Scientist: The target is a DUF2383 domain-containing protein from a Bacillota bacterium.

Target sequence: MDREIEVLNKILKGEYMAIGVYDTLASNLPPGSLREDLASIQKDHERHAQILTDYIRQQGGEPLSSAGMAGSMAEMMSRMKTLVKADEQDIIRQLYDGEDQGLAKAVQYAERDLGPEARSLVEQIFSDEHDHLKSLERLLQKEANKE

Starting minibinder: GEEAKKKIKELYKKAEEEAKKTYKEVRKLSKKGKFFLAEQVLPIAKLRMLHRFRMGLNKLKISQEVKKKVMKKAEKFIDKLVKEIEKLFEKFRQ

Every structure and binding outcome here is computed, not measured.

The first trial mutates binder Lys13 to Glu and Pro43 to Lys. True or false: this variant would outperform the starting design.

Colleague: True, it is predicted to, and it becomes the baseline. Position 13 has no steady target contact either way. Lys43 rests against target His130 as proline did, and binder Gln40 gains contact with target Val107. Removing proline may steady the second helix, but neither mutation is tested alone.

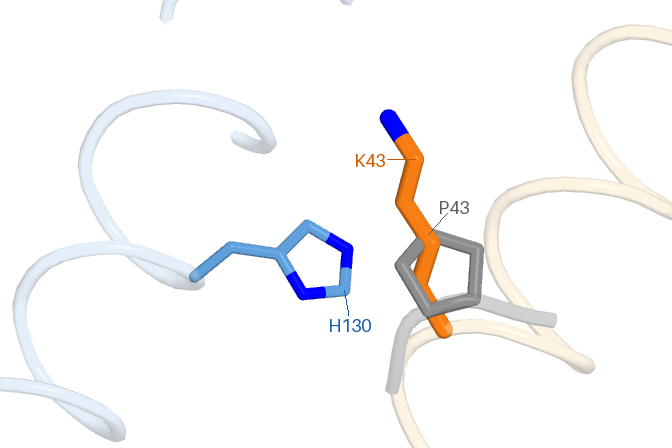
Pro43 to Lys beside His130, with the old side chain gray, the new one orange and target residues blue. In every panel, a dashed line is a polar contact in that particular model; only those that persist from model to model count as bonds in the text.

Scientist: Is binding better after Lys34 to Arg and Leu47 to His?

Colleague: No, it is predicted to be far worse. In the binder's loop, Arg34 keeps the salt bridge to target Asp113 but stops packing against Glu111. His47 still meets target Leu133 and Lys134 and adds a hydrogen bond to His130. A polar ring may suit that leucine neighbor poorly, though either mutation could be responsible.

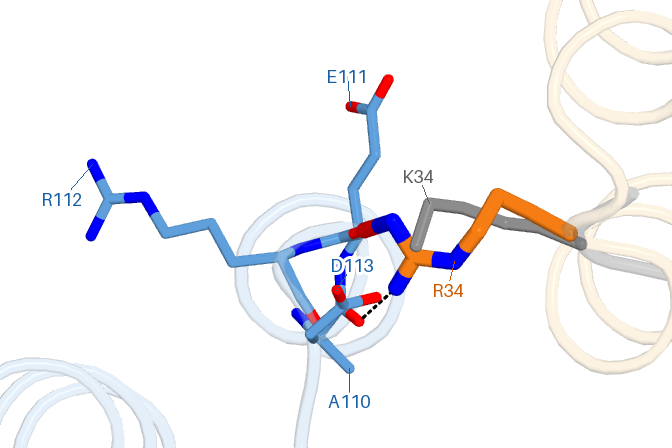
Lys34 to Arg, with target Glu111 and Asp113.

Scientist: Is it true that Leu29 to Val with Ile44 to Leu binds more poorly than the baseline?

Colleague: Yes, in the predictions. The shorter Val29, on the first helix, no longer reaches target Glu111. Leu44 keeps target Leu103 but trades His130 for Ala104, and binder Leu47 loses its backbone hydrogen bond to target Tyr96. Shape seems to matter, since both swaps stay hydrophobic.

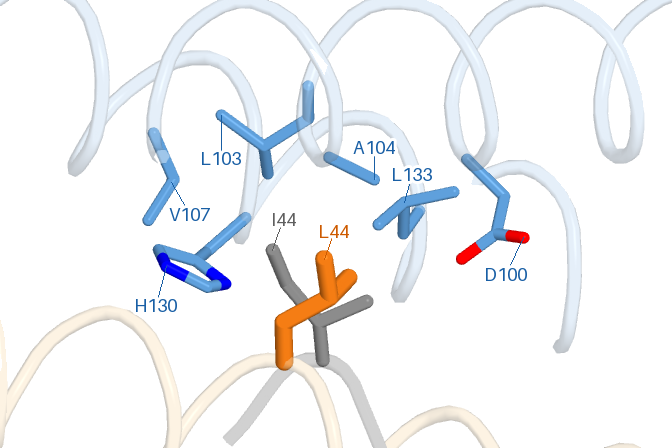
Ile44 to Leu, with target Leu103, Ala104 and His130.

Scientist: True or false: Lys43 to Ala with Arg48 to Tyr would beat the baseline.

Colleague: False, it is predicted to fall far behind, with no reliable bound arrangement. Lys43 lay against target His130, and Arg48 formed a salt bridge with target Asp100. Tyrosine cannot supply that charge, a plausible cause, although both mutations arrive together.

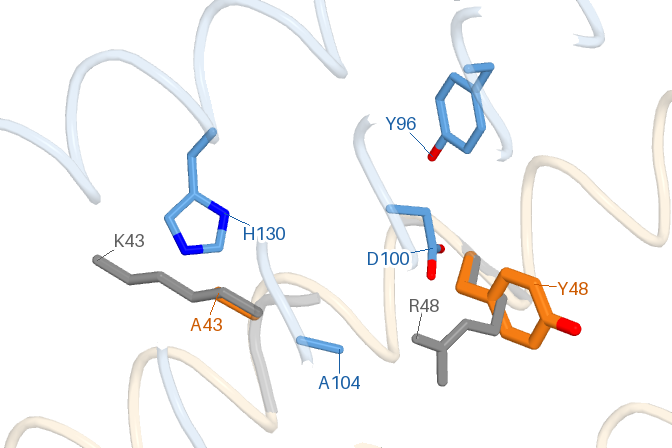
Arg48 to Tyr and Lys43 to Ala, laid onto the earlier pose near target Asp100 and His130.

Scientist: Do Leu37 to Tyr and His51 to Gln improve binding?

Colleague: No, predicted binding is far worse. Tyr37 keeps leucine's contacts with target Ala110 and Glu111 and adds others, but binder Lys32 and Lys34 lose their salt bridges to Glu111 and Asp113. Gln51 stays against target Tyr96 but lacks histidine's hydrogen bond to Glu137. The bulky tyrosine, the missing bond or both may be costly.

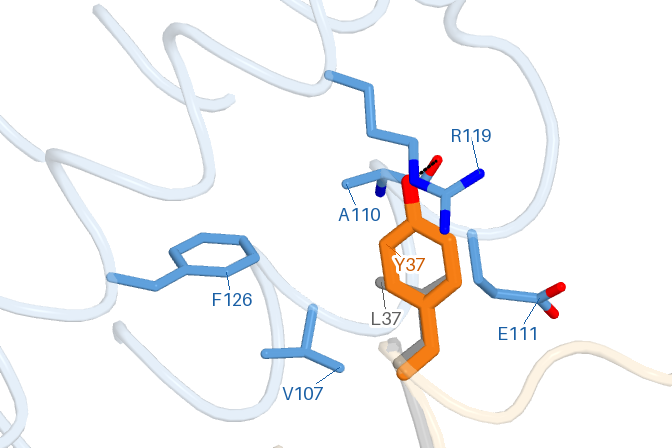
Leu37 to Tyr, with target Val107, Ala110 and Glu111.

Scientist: Would Tyr23 to Arg weaken binding?

Colleague: No, predicted binding is comparable, so the baseline stays. Neither side chain at this first-helix position makes steady contact with the target.

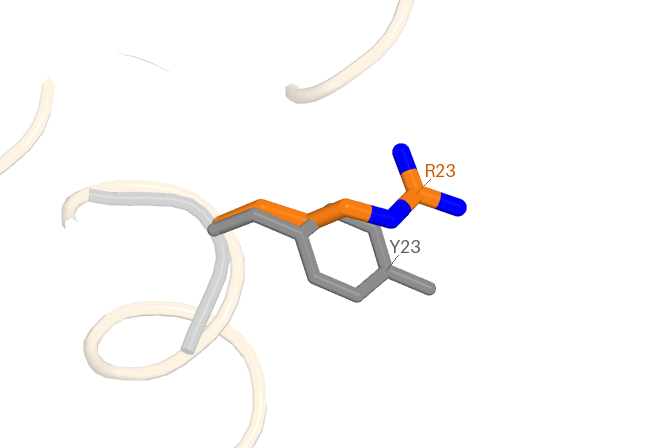
Tyr23 to Arg, with no target residue close enough to draw.

Scientist: True or false: Gln40 to Trp would outperform the baseline.

Colleague: True, it is predicted to, and we carry it forward. Glutamine touched target Val107 and Phe126 and hydrogen-bonded to His130. Tryptophan lies against all of those plus Ser127 and Glu123, and hydrogen-bonds to Glu123 instead. Its broad ring probably covers this partly hydrophobic patch better while still offering a donor.

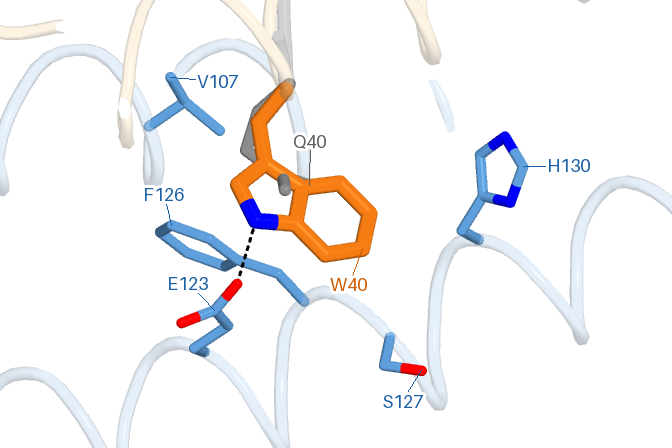
Gln40 to Trp, with target Val107, Glu123, Phe126, Ser127 and His130.

Scientist: Is binding better after Arg48 to Gln?

Colleague: No, it is predicted to be far worse. The salt bridge to target Asp100 becomes a neutral hydrogen bond, and binder residues 34, 43 and 47 lose contacts too. This lone mutation suggests that arginine's charge and reach help anchor the whole interface.

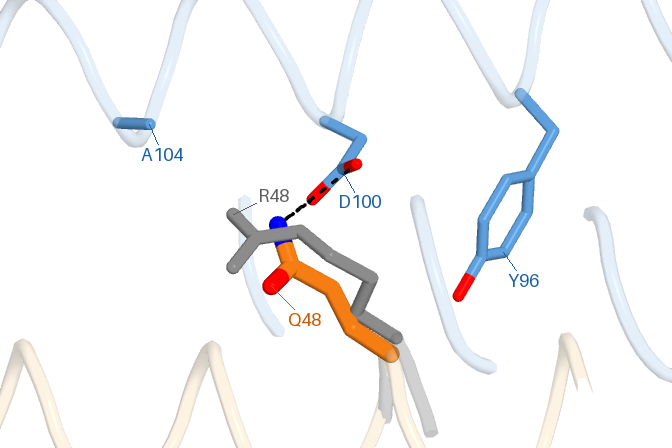
Arg48 to Gln, with target Tyr96 and Asp100.

Scientist: Is it true that Ile44 to Ala binds more poorly?

Colleague: Yes, that is the prediction. Isoleucine sat against target Leu103, which alanine only grazes, and binder Trp40 loses target Val107. The small side chain probably leaves a hydrophobic gap.

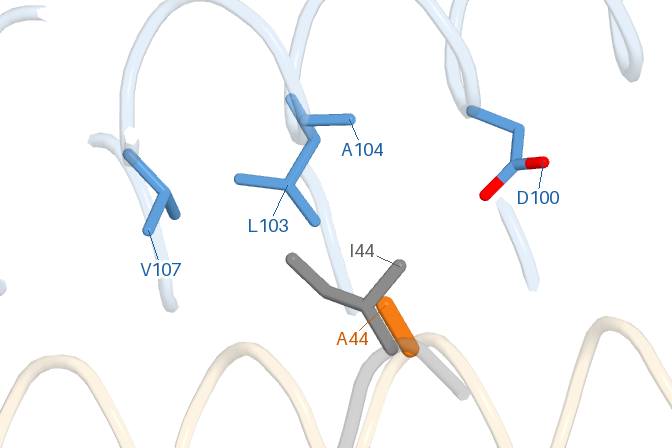
Ile44 to Ala, with target Asp100, Leu103 and Val107.

Scientist: True or false: Ile44 to Val would beat the baseline.

Colleague: False, it is predicted to underperform. Valine keeps target Leu103, but binder Trp40 loses Val107, Lys43 loses His130, and Glu25 comes near the like-charged target Glu111. Isoleucine's extra carbon may help seat its neighbors.

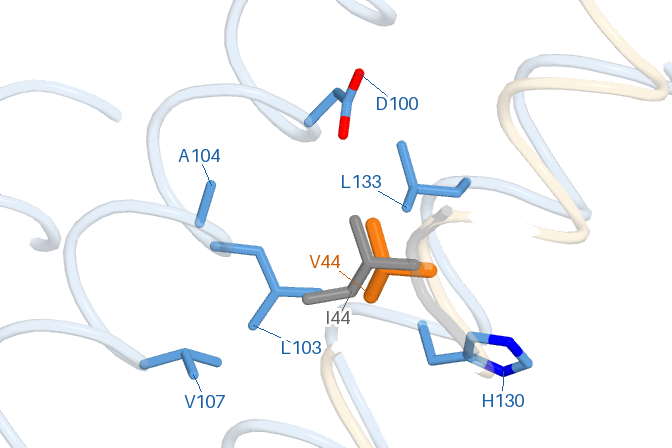
Ile44 to Val, with target Leu103, Val107 and His130.

Scientist: What about Phe36 to Trp with Lys43 to Tyr: better or not?

Colleague: Better in the predictions, and this becomes the baseline. Trp36 meets target Arg119, Glu123 and Phe126, as phenylalanine did, and Tyr43 takes over the contact with His130. Larger aromatic surfaces may fit more snugly, but the contacts don't explain the gain. Binder Trp40 even loses some packing against Glu123, and Glu25 approaches target Glu111.

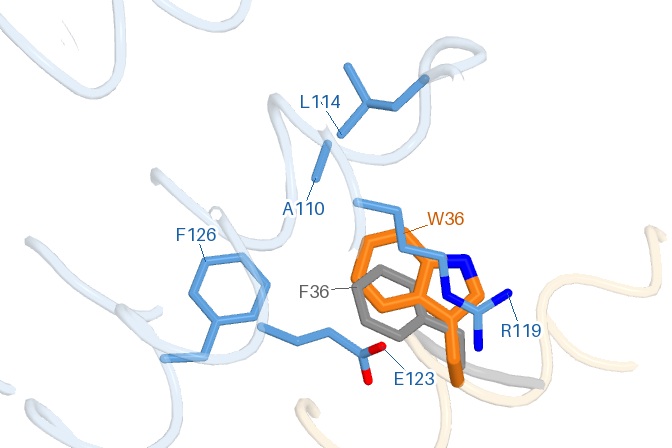
Phe36 to Trp, with target Arg119, Glu123 and Phe126.

Scientist: Would Met55 to Ile bind more poorly?

Colleague: No, predicted binding is comparable, and methionine stays. Isoleucine keeps target Arg93 but loses Leu140, so that contact at the interface's edge appears dispensable.

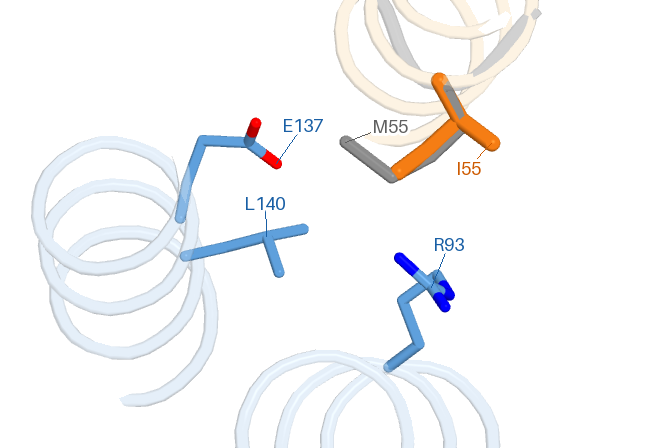
Met55 to Ile, with target Arg93 and Leu140.

Scientist: True or false: Val41 to Ile with Arg54 to Asp would outperform the baseline.

Colleague: False, it is predicted to do far worse, and its placement is uncertain. Val41 only brushed target Val107, whereas Arg54 formed a salt bridge with Glu137 and lay against Gln141. Aspartate would face another acid, so repulsion is a likely cause, though Ile41 may contribute.

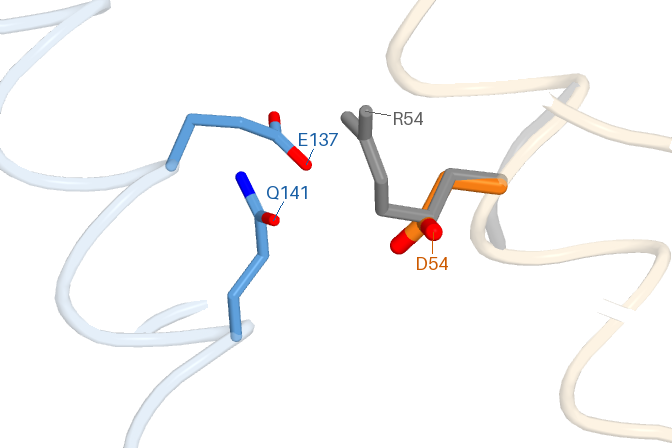
Arg54 to Asp, laid onto the earlier pose near target Glu137 and Gln141.

Scientist: Does Leu37 to Gly improve binding?

Colleague: No, predicted binding is worse. Leucine covered target Val107, Ala110 and Glu111, while glycine hardly reaches Val107. Binder Trp36 gains contacts, but Lys32 and Lys34 lose their salt bridges, as in the Tyr37 variant. Leucine may be the size that keeps those lysines in place.

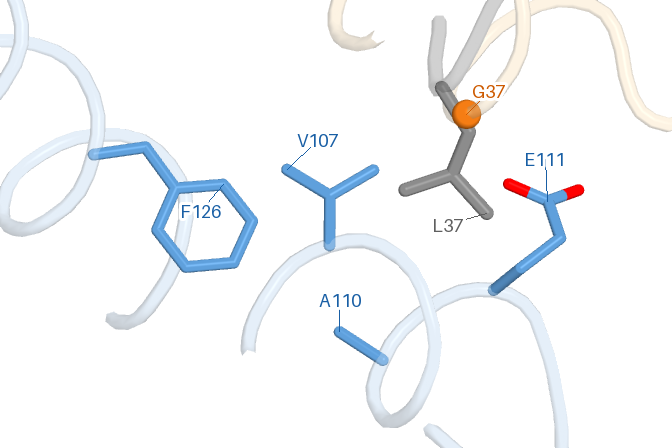
Leu37 to Gly, with target Val107, Ala110 and Glu111.

Scientist: Is it true that Trp40 to Arg weakens binding?

Colleague: Yes, it is predicted to. Arginine touches target Val107 and Phe126 and hydrogen-bonds to His130, much as glutamine did. It gives up Ser127 and the bond to Glu123, which again suggests that this patch prefers a broad ring.

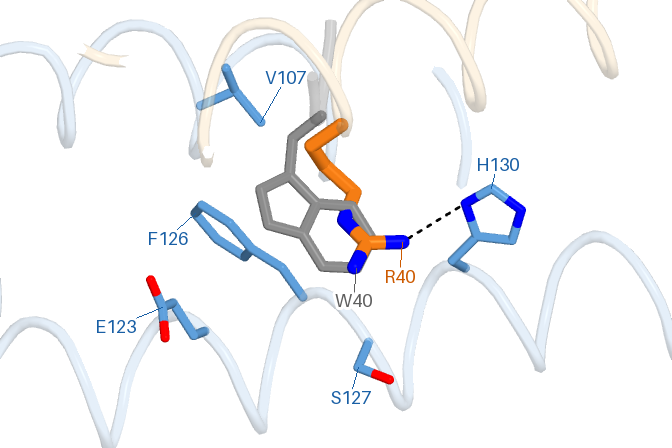
Trp40 to Arg, with target Glu123, Phe126, Ser127 and His130.

Scientist: True or false: Ile44 to Val with Leu47 to Ala would beat the baseline.

Colleague: False, it is predicted to be far worse, with no dependable pose. Ile44 contacted target Leu103, and Leu47 nestled among His130, Leu133 and Lys134. Val44 alone cost less on an earlier baseline, so shrinking Leu47 probably adds to the damage.

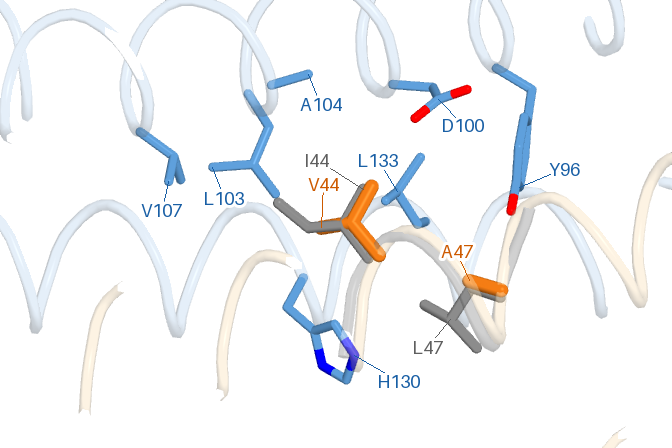
Leu47 to Ala and Ile44 to Val, laid onto the earlier pose near target Leu103, His130 and Leu133.

Scientist: Is binding better after Leu29 to Arg?

Colleague: It is predicted to be about the same, so leucine stays. Arginine keeps the packing against target Glu111 and adds a salt bridge, but binder Lys32 loses its own bridge to that residue. One charge pair seems simply to replace another.

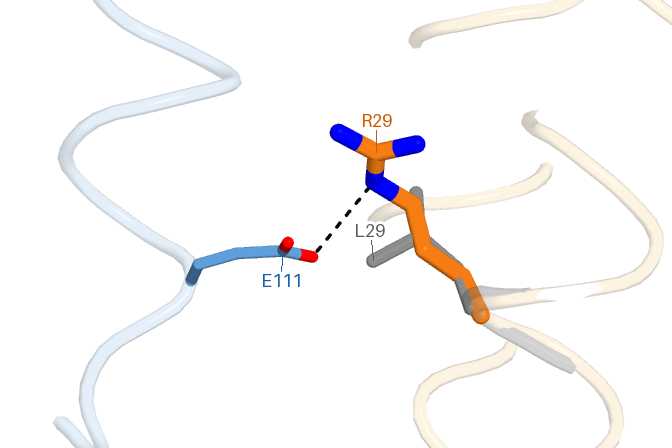
Leu29 to Arg, with target Glu111.

Scientist: Would Trp36 to Phe bind more poorly than the baseline?

Colleague: Yes, far more poorly in the predictions, with no trustworthy pose. Tryptophan covered target Arg119, Glu123 and Phe126. Phenylalanine reached those same residues in earlier designs, so the contacts don't explain a drop this large. With Tyr43 present, the bigger ring appears to be needed.

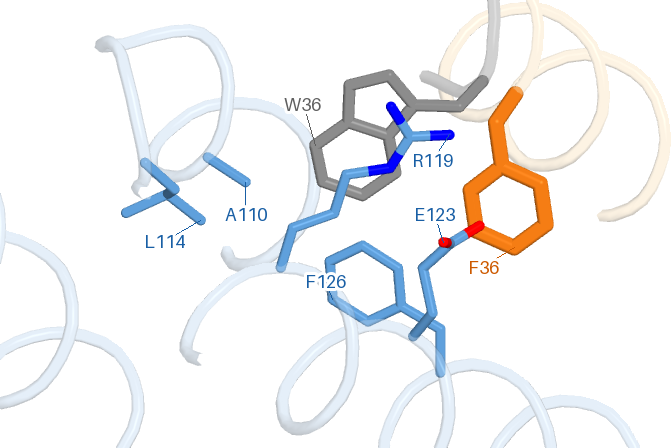
Trp36 to Phe, laid onto the earlier pose near target Arg119, Glu123 and Phe126.

Scientist: Which design is best overall?

Colleague: The one carrying Lys13 to Glu, Phe36 to Trp, Gln40 to Trp and Pro43 to Tyr, by way of Lys. It is predicted to bind far better than the start, with a confidently modelled interface.

Final sequence: GEEAKKKIKELYEKAEEEAKKTYKEVRKLSKKGKFWLAEWVLYIAKLRMLHRFRMGLNKLKISQEVKKKVMKKAEKFIDKLVKEIEKLFEKFRQ

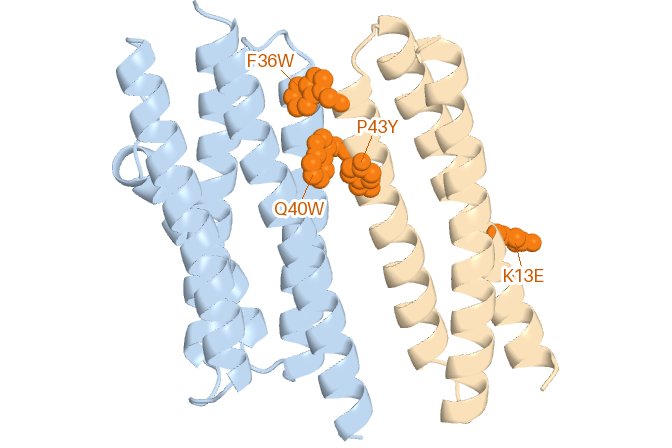
The final complex, with the target pale blue, the binder pale orange and side chains that differ from the start as orange spheres.

Scientist: What does this target want from a binder?

Colleague: The predictions favor an interface carried mainly by the binder's second helix. They favor tryptophans at 36 and 40 over the target's Glu123 and Phe126, with Tyr43 against His130 when Trp36 accompanies it. Leu37, Ile44 and Leu47 supply closely fitted hydrophobic side chains for target Val107, Leu103 and Leu133, respectively.

They also favor positive charges facing the target's acids, most clearly Arg48 at Asp100. Arg54 and His51 at Glu137, and Lys32 and Lys34 at Glu111 and Asp113, fit that pattern but are never tested alone. Binder positions 23, 29 and 55 tolerate some change. The predictions argue against shrinking the hydrophobic or aromatic anchors, neutralizing Arg48 and, less certainly, placing an acid opposite Glu137.